Designing a minibinder against a YokE-like PH domain

A tryptophan, with the largest side chain a protein can offer, sits in a loop at one end of the binding site on our target, a YokE-like PH domain-containing protein from Rothia. The starting design is a 94-residue minibinder.

Target sequence, possibly one domain of the protein: MTPEEFQNHLLEQNIHQKLNKSPQYAARKLTQLLLEDRPLTIERTEVAYTLCEGDAIGAMMFGPQKVCLYLLRRDLVFCLMDYREIVSTQIKTTFWSRHRYLEVMLSDGRTLQIPSLYMQGTIEPVQYELNRRVMGAKAFRKVPAFF

Starting design: MEEEFTEEEIEFARRIYEAVKKVDLKKTRRFEIGDFIIHLLDDGDDPDDPLVFINIYSKKSKRFAGSLLLHPVSEFPYFLRENAKQLRGILRQR

Here is the predicted structure of the unmutated complex.
Amino acid sequence: MTPEEFQNHLLEQNIHQKLNKSPQYAARKLTQLLLEDRPLTIERTEVAYTLCEGDAIGAMMFGPQKVCLYLLRRDLVFCLMDYREIVSTQIKTTFWSRHRYLEVMLSDGRTLQIPSLYMQGTIEPVQYELNRRVMGAKAFRKVPAFF
Amino acid sequence: MEEEFTEEEIEFARRIYEAVKKVDLKKTRRFEIGDFIIHLLDDGDDPDDPLVFINIYSKKSKRFAGSLLLHPVSEFPYFLRENAKQLRGILRQR
Repeated sequence: MTPEEFQNHLLEQNIHQKLNKSPQYAARKLTQLLLEDRPLTIERTEVAYTLCEGDAIGAMMFGPQKVCLYLLRRDLVFCLMDYREIVSTQIKTTFWSRHRYLEVMLSDGRTLQIPSLYMQGTIEPVQYELNRRVMGAKAFRKVPAFF
Repeated sequence: MEEEFTEEEIEFARRIYEAVKKVDLKKTRRFEIGDFIIHLLDDGDDPDDPLVFINIYSKKSKRFAGSLLLHPVSEFPYFLRENAKQLRGILRQR
């Protein structure tokens, strides 16, 4: 996407998020941060979902081969994952709380866990998009390139 | 059923548990333990049901090594058991 396309895309994906601040401000600020820090990530992004809560600004950004978690508060939480490394995704609730979170399990035993607080209204769409791309990567891997 | 943990797994888990229990999340969300950089996320400012997400990065590679969950009211044995698989995965990423 172009930077303008990316900013507009975030607005379209975030219309239902519960933000303390304007969705327009969040989309603009994130686009500016990524242009400074990760310009190629914007270019390669096909779908993105804003991750926002309080003063935190971020997104889950889906490219053709990889998904990127970018979440900034005081420090950057950054994770780049190839769809071929992802074994499963699950929306979980802990035994002791009503908190939901997205769990992403990798083939080497790593696990990413993202609180639903940052994904209010988008945790299910985010999981669906991720699962769709993971399944697509597995299907391509099993179909040899024969003609 | 009883799980066996190595001394290294227990010590690493205990250091994180104790550090996160002491931290003021309004002041500090990043610190270092051994070969790892620790970044904290929380479930906002909800005092009735606080949950801490612990994202761990290798100092050498700068790569994400894994994440852990901590309820502030949890005792250490529950923290260790809840995060056993993740701890093993993280320690492989040194």

That tryptophan is the target's Trp96. Beyond its loop, the site runs across strands bearing Tyr101, Thr111 and Gln113 to Arg73 and Arg74. All structures and changes in binding described here are computed, not measured. Each candidate makes one or two replacements in the binder and is compared with the working design, the best so far.

The first candidate combines L41G and S67E, and its predicted affinity is lower. In the starting design, the binder's Leu41 rests against the target's Leu71 and Tyr118, while its Ser67 pairs backbone to backbone with Thr111 and also hydrogen-bonds to the Gln113 backbone. Glycine removes a hydrophobic side chain, and glutamate brings bulk and charge to the strand pairing. Either could be responsible, but the complex is modelled too uncertainly to read new contacts.

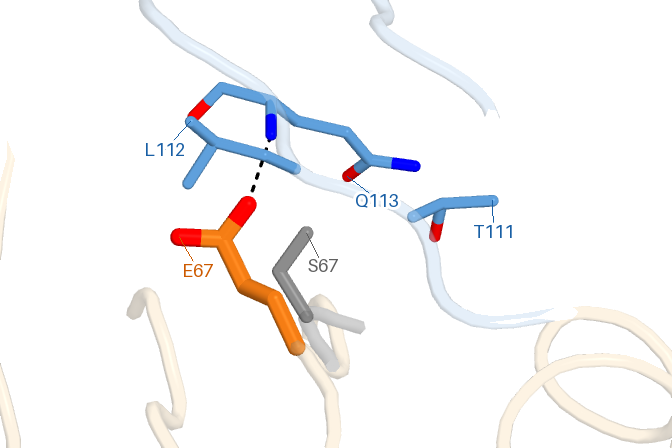
S67E beside the target's Thr111, Leu112 and Gln113, with the old side chain gray, the new one orange and target residues blue. Throughout, dashed lines are the polar contacts of just the one model drawn; the text goes by what most predictions agree on, which may be fewer bonds.

With F53M and A65Y, the binder is predicted to bind worse. Its Phe53 lies against the target's Tyr101, Gln113 and Pro115, and its Ala65 only grazes Arg110. No reliable binding arrangement emerges. Flexible methionine may be a poor substitute for a flat ring, or tyrosine may be too large for position 65.

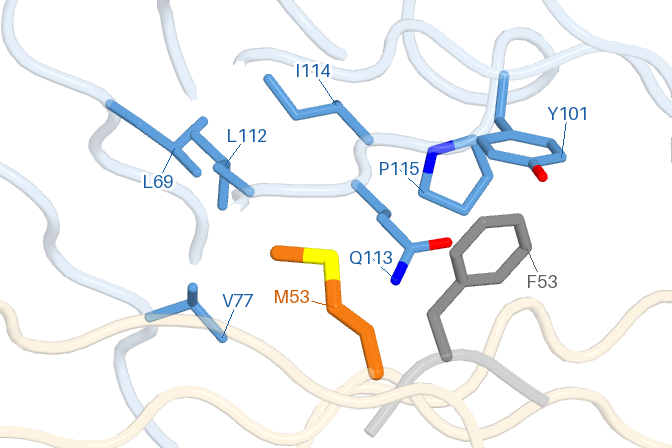
F53M among target residues including Tyr101, Gln113 and Pro115.

Next come D43E and H71E, both in binder loops, and predicted affinity is higher. Glu43 keeps the aspartate's hydrogen bond to the target's His99 and also reaches Leu117. His71 touched the target's Thr94 and Trp96; Glu71 gives up a hydrogen bond to Thr94 but adds contact with Phe95 and bonds to the backbone of Phe95 and Trp96. A carboxylate suits a loop's exposed NH groups, which may explain the gain, though the replacements are not tested apart. Both enter the working design.

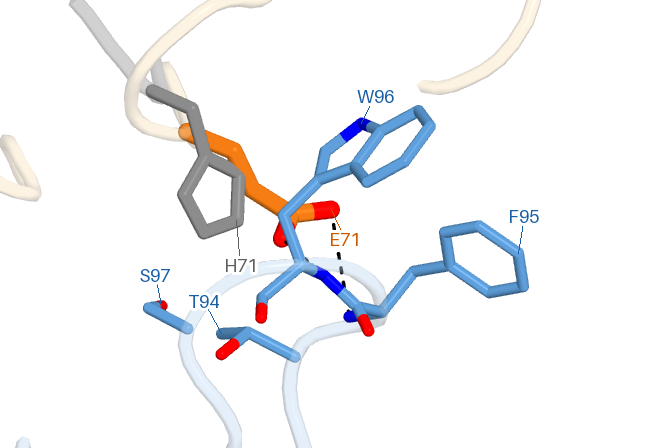
H71E with the target's Thr94, Phe95, Trp96 and Ser97.

L69E gives a much lower predicted affinity. The binder's Leu69, on a strand, leans on the target's Tyr101, and with glutamate there the binder cannot be placed with confidence. A likely reason is that a carboxylate pays heavily for shedding water beside an aromatic ring. Leucine stays.

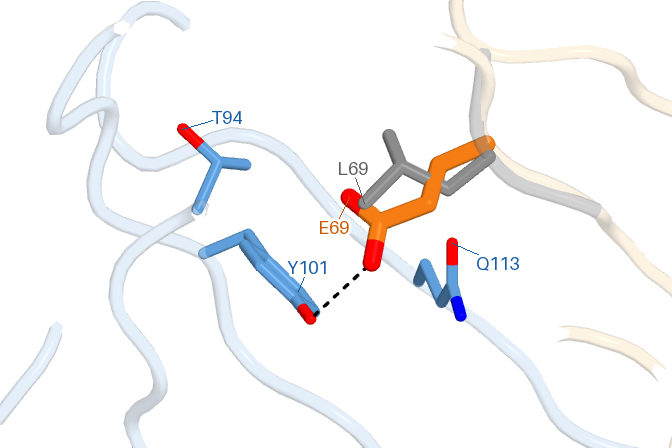
L69E near the target's Thr94, Tyr101 and Gln113.

A candidate carrying L41Y and E43N is predicted to bind worse. In the working design, Leu41 nestles among the target's Leu71, Val77, Pro115 and Tyr118, whereas Tyr41 retains only Leu71 and Val77. Asn43 still touches Leu117 but loses His99. New hydrogen bonds elsewhere apparently do not compensate, and a larger side chain need not fill a hydrophobic patch better.

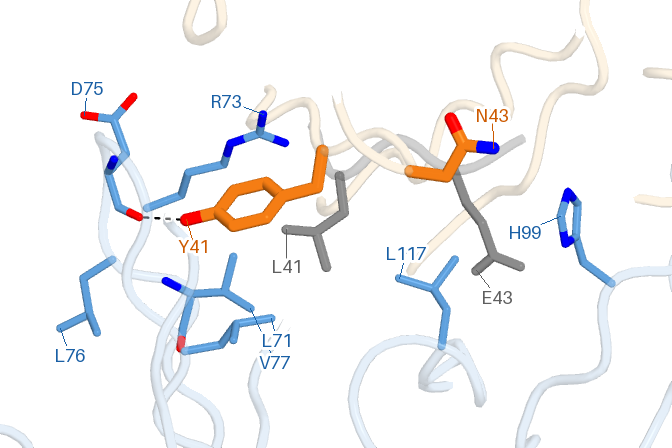
L41Y and E43N with target residues including Leu71, Val77, His99 and Leu117.

After G44Q and Y57F, predicted affinity is far lower. The binder's Gly44 just brushes the target's His99, and its Tyr57 both touches Phe78 and hydrogen-bonds to that residue's backbone. Phenylalanine lacks the hydroxyl for such a bond, while glutamine may restrict a loop that needs glycine's flexibility. The modelled complex is too doubtful to tell which matters.

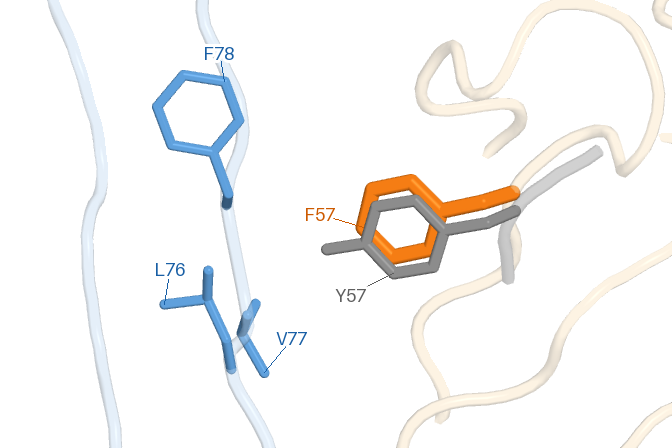
Y57F beside the target's Leu76, Val77 and Phe78.

Pairing K26A with G89H yields a binder predicted to bind worse. Position 26 bonds to the target's Arg74 through its backbone, so alanine preserves that link. In a binder helix, Gly89 hardly meets the target's Gly109, whereas His89 presses against it and bonds to the Asp108 backbone. Further contacts appear elsewhere, so the interface offers no clear explanation, and the pair is dropped.

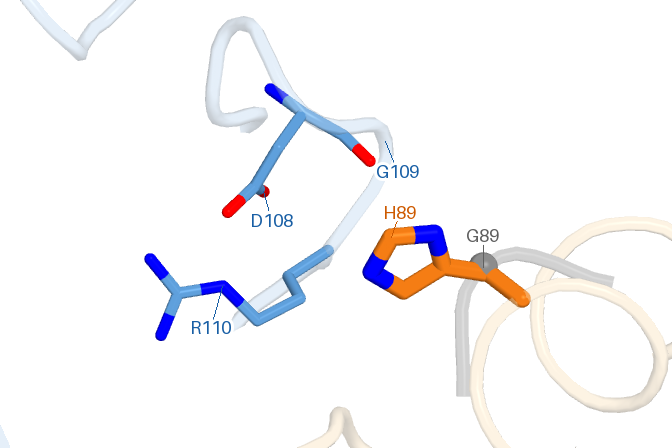
G89H next to the target's Asp108, Gly109 and Arg110.

With L69H alone, predicted affinity is much higher. Like leucine, the binder's His69 contacts the target's Tyr101, but it also reaches Thr94 and hydrogen-bonds to Gln113. Nearby, the binder's Ser67 loses one bond to the Thr111 backbone and gains contact with Leu112. Histidine offers a flat, usually neutral ring with polar edges, which plausibly suits this partly aromatic, partly polar surface better than greasy leucine or charged glutamate. His69 joins the working design.

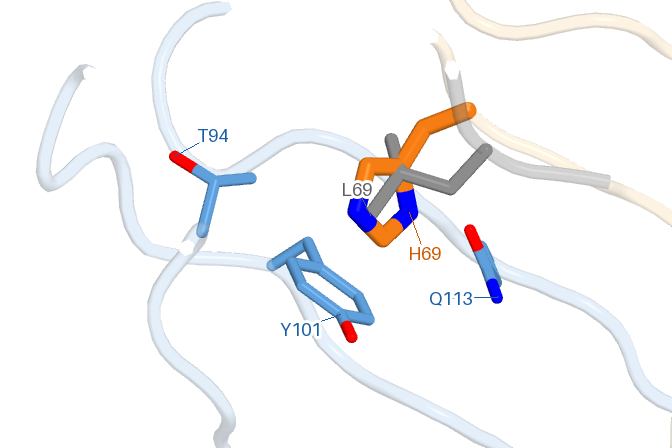
L69H with the target's Thr94, Tyr101 and Gln113.

The A65V candidate is predicted to bind worse. Valine, like alanine, only skims the target's Arg110. Farther away, the binder's Lys26 loses its bond to Arg74 and its Ser74 leaves Trp96, while its Gln93 gains a bond to Asp108. The local contacts do not explain the result, though extra bulk may shift how the binder sits.

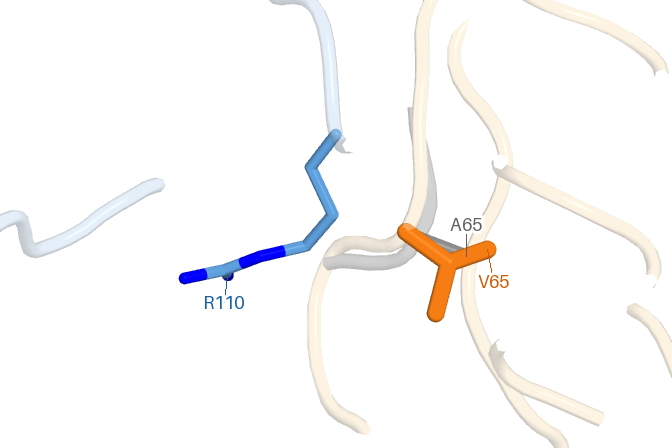
A65V near the target's Arg110.

For F64P with E71A, predicted affinity is far lower. The binder's Phe64 fits against the target's Cys79, Thr111 and Leu112 and makes a backbone hydrogen bond to Arg110. Its Glu71 by now bonds to the backbone from Phe95 through Ser97. Proline removes both the ring and the backbone NH, and alanine removes the carboxylate. No trustworthy complex results, and the effects cannot be separated.

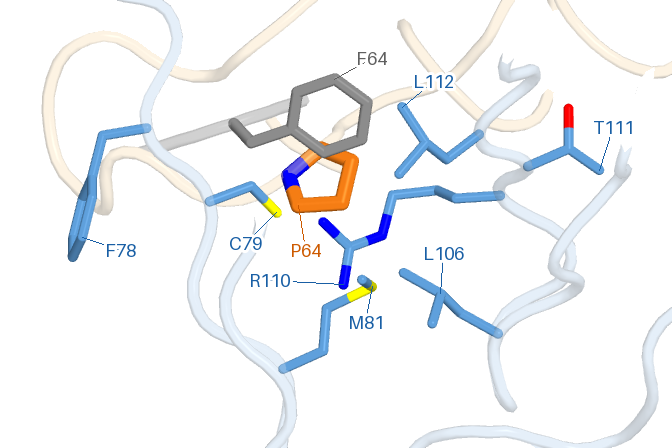
F64P among target residues including Cys79, Arg110, Thr111 and Leu112.

E43T and V73P together are predicted to bind better. The binder's Thr43 gives up glutamate's hydrogen bond to the target's His99 and its contact with Leu117, but still touches His99 and now meets Pro115. Pro73 lies against Trp96 as valine did. Proline often stacks well on aromatic rings and may stiffen the binder's loop, but either replacement could supply the gain. Both are carried forward.

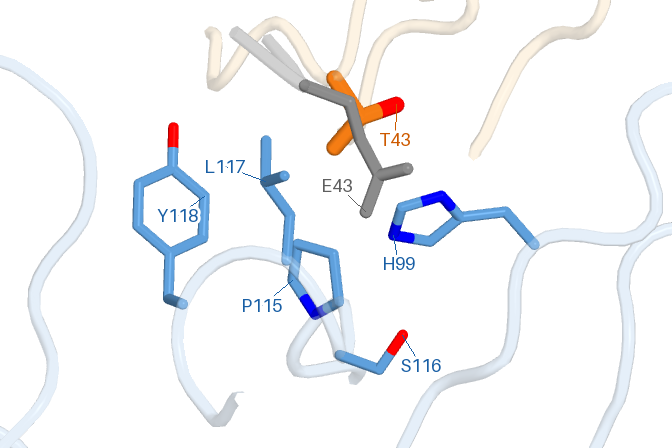
E43T with target residues including His99, Pro115 and Leu117.

Under F64W, predicted affinity is much lower. Tryptophan keeps all of phenylalanine's partners on the target and adds contact with Arg110, while the binder's distant Ser74 slips off Trp96. The contacts alone do not account for so large a drop; perhaps the bigger ring fits only by displacing the binder.

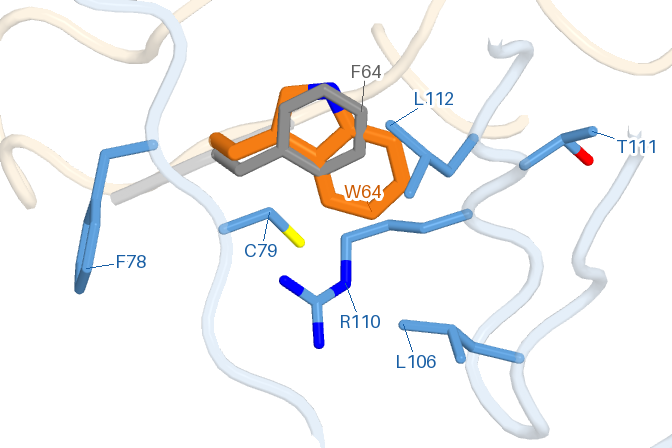
F64W beside target residues including Cys79, Arg110, Thr111 and Leu112.

With H69S, the design is predicted to bind far worse. His69 spans the target's Thr94, Tyr101 and Gln113, and with serine the binder's position becomes uncertain. Serine can hydrogen-bond but is probably too short to cover Tyr101. Taken with leucine and glutamate, this suggests that the position needs uncharged bulk, with polarity as an added benefit.

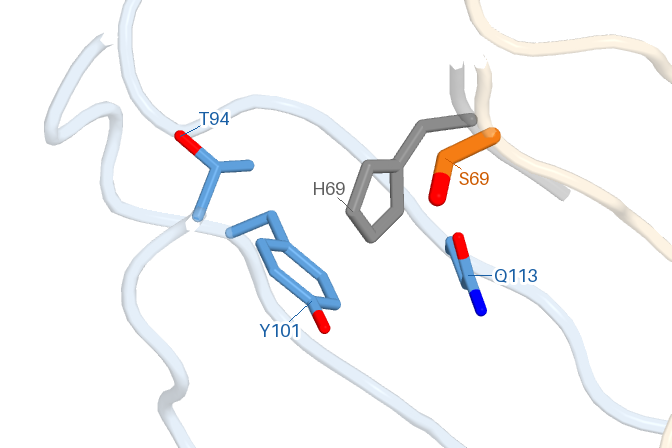
H69S near the target's Thr94, Tyr101 and Gln113.

D42E leaves predicted affinity about the same. The binder's Asp42 forms a salt bridge with the target's Arg73 and a backbone hydrogen bond to Tyr118. Glu42 keeps both, lies along Arg73 and adds a salt bridge to Arg74. Competition from water and the cost of ordering a longer side chain may cancel that addition. The working design keeps aspartate.

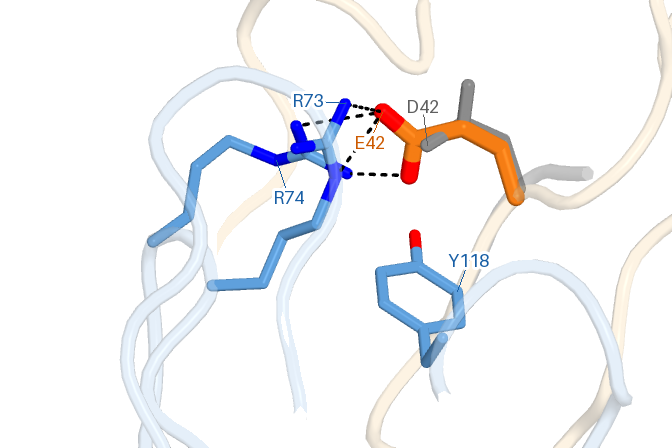
D42E with the target's Arg73, Arg74 and Tyr118.

The candidate with N55D and F64M is predicted to bind much worse. The binder's Asn55 rests on the target's Val77, whereas Asp55 makes only glancing contact with Val77 and Gln113. Met64 retains Cys79, Leu112 and the bond to Arg110 but loses Thr111. Contacts with Arg73, His99 and Trp96 also fall away elsewhere. A charge beside valine, the missing ring, or both could be responsible.

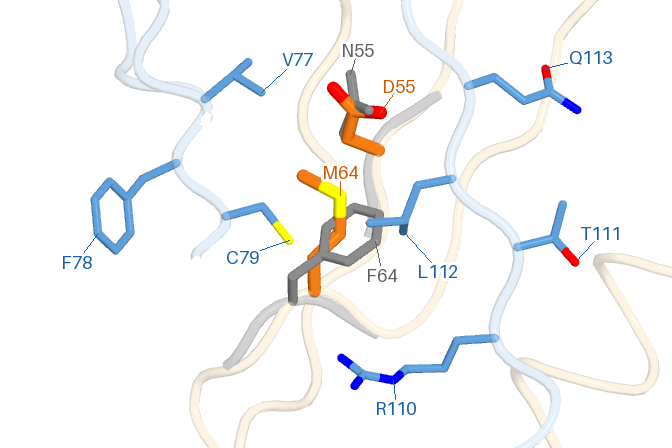
F64M and N55D with target residues including Val77, Cys79, Thr111 and Leu112.

The best design overall carries D43T, L69H, H71E and V73P. It has a confidently modelled interface and is predicted to bind far better than the starting design.

Final design: MEEEFTEEEIEFARRIYEAVKKVDLKKTRRFEIGDFIIHLLDTGDDPDDPLVFINIYSKKSKRFAGSLHLEPPSEFPYFLRENAKQLRGILRQR

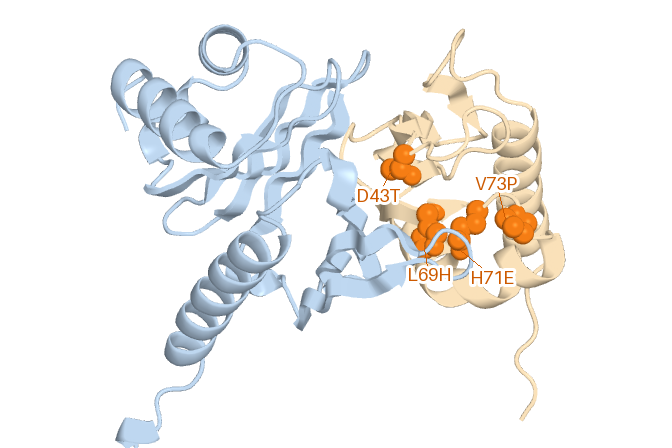
The final complex, with the target pale blue, the binder pale orange and side chains that differ from the start as orange spheres.

What the predictions favor most clearly is histidine at binder position 69, covering the target's Tyr101 and bonding to Gln113. Leucine there is second best, and glutamate and serine are to be avoided. They also favor phenylalanine at 64, against Cys79, Thr111 and Leu112, where tryptophan is costly even on its own. Neighboring position 65 does best as a small alanine, and either acidic residue serves at 42, opposite Arg73.

The remaining preferences rest on paired replacements and are less certain. At the target's Trp96 loop, the predictions favor a binder glutamate at 71 to bond with the backbone and proline at 73 against the ring, with threonine at 43 beside His99 and Pro115. Across the strands they favor keeping Leu41 in its hydrophobic patch, aromatic Phe53 against Tyr101, neutral Asn55 by Val77, Tyr57 bonded to the Phe78 backbone, and small Ser67 at the strand pairing. Bulk or charge added merely to make more contacts is best avoided, since predicted affinity here seems to depend more on how well each side chain fits.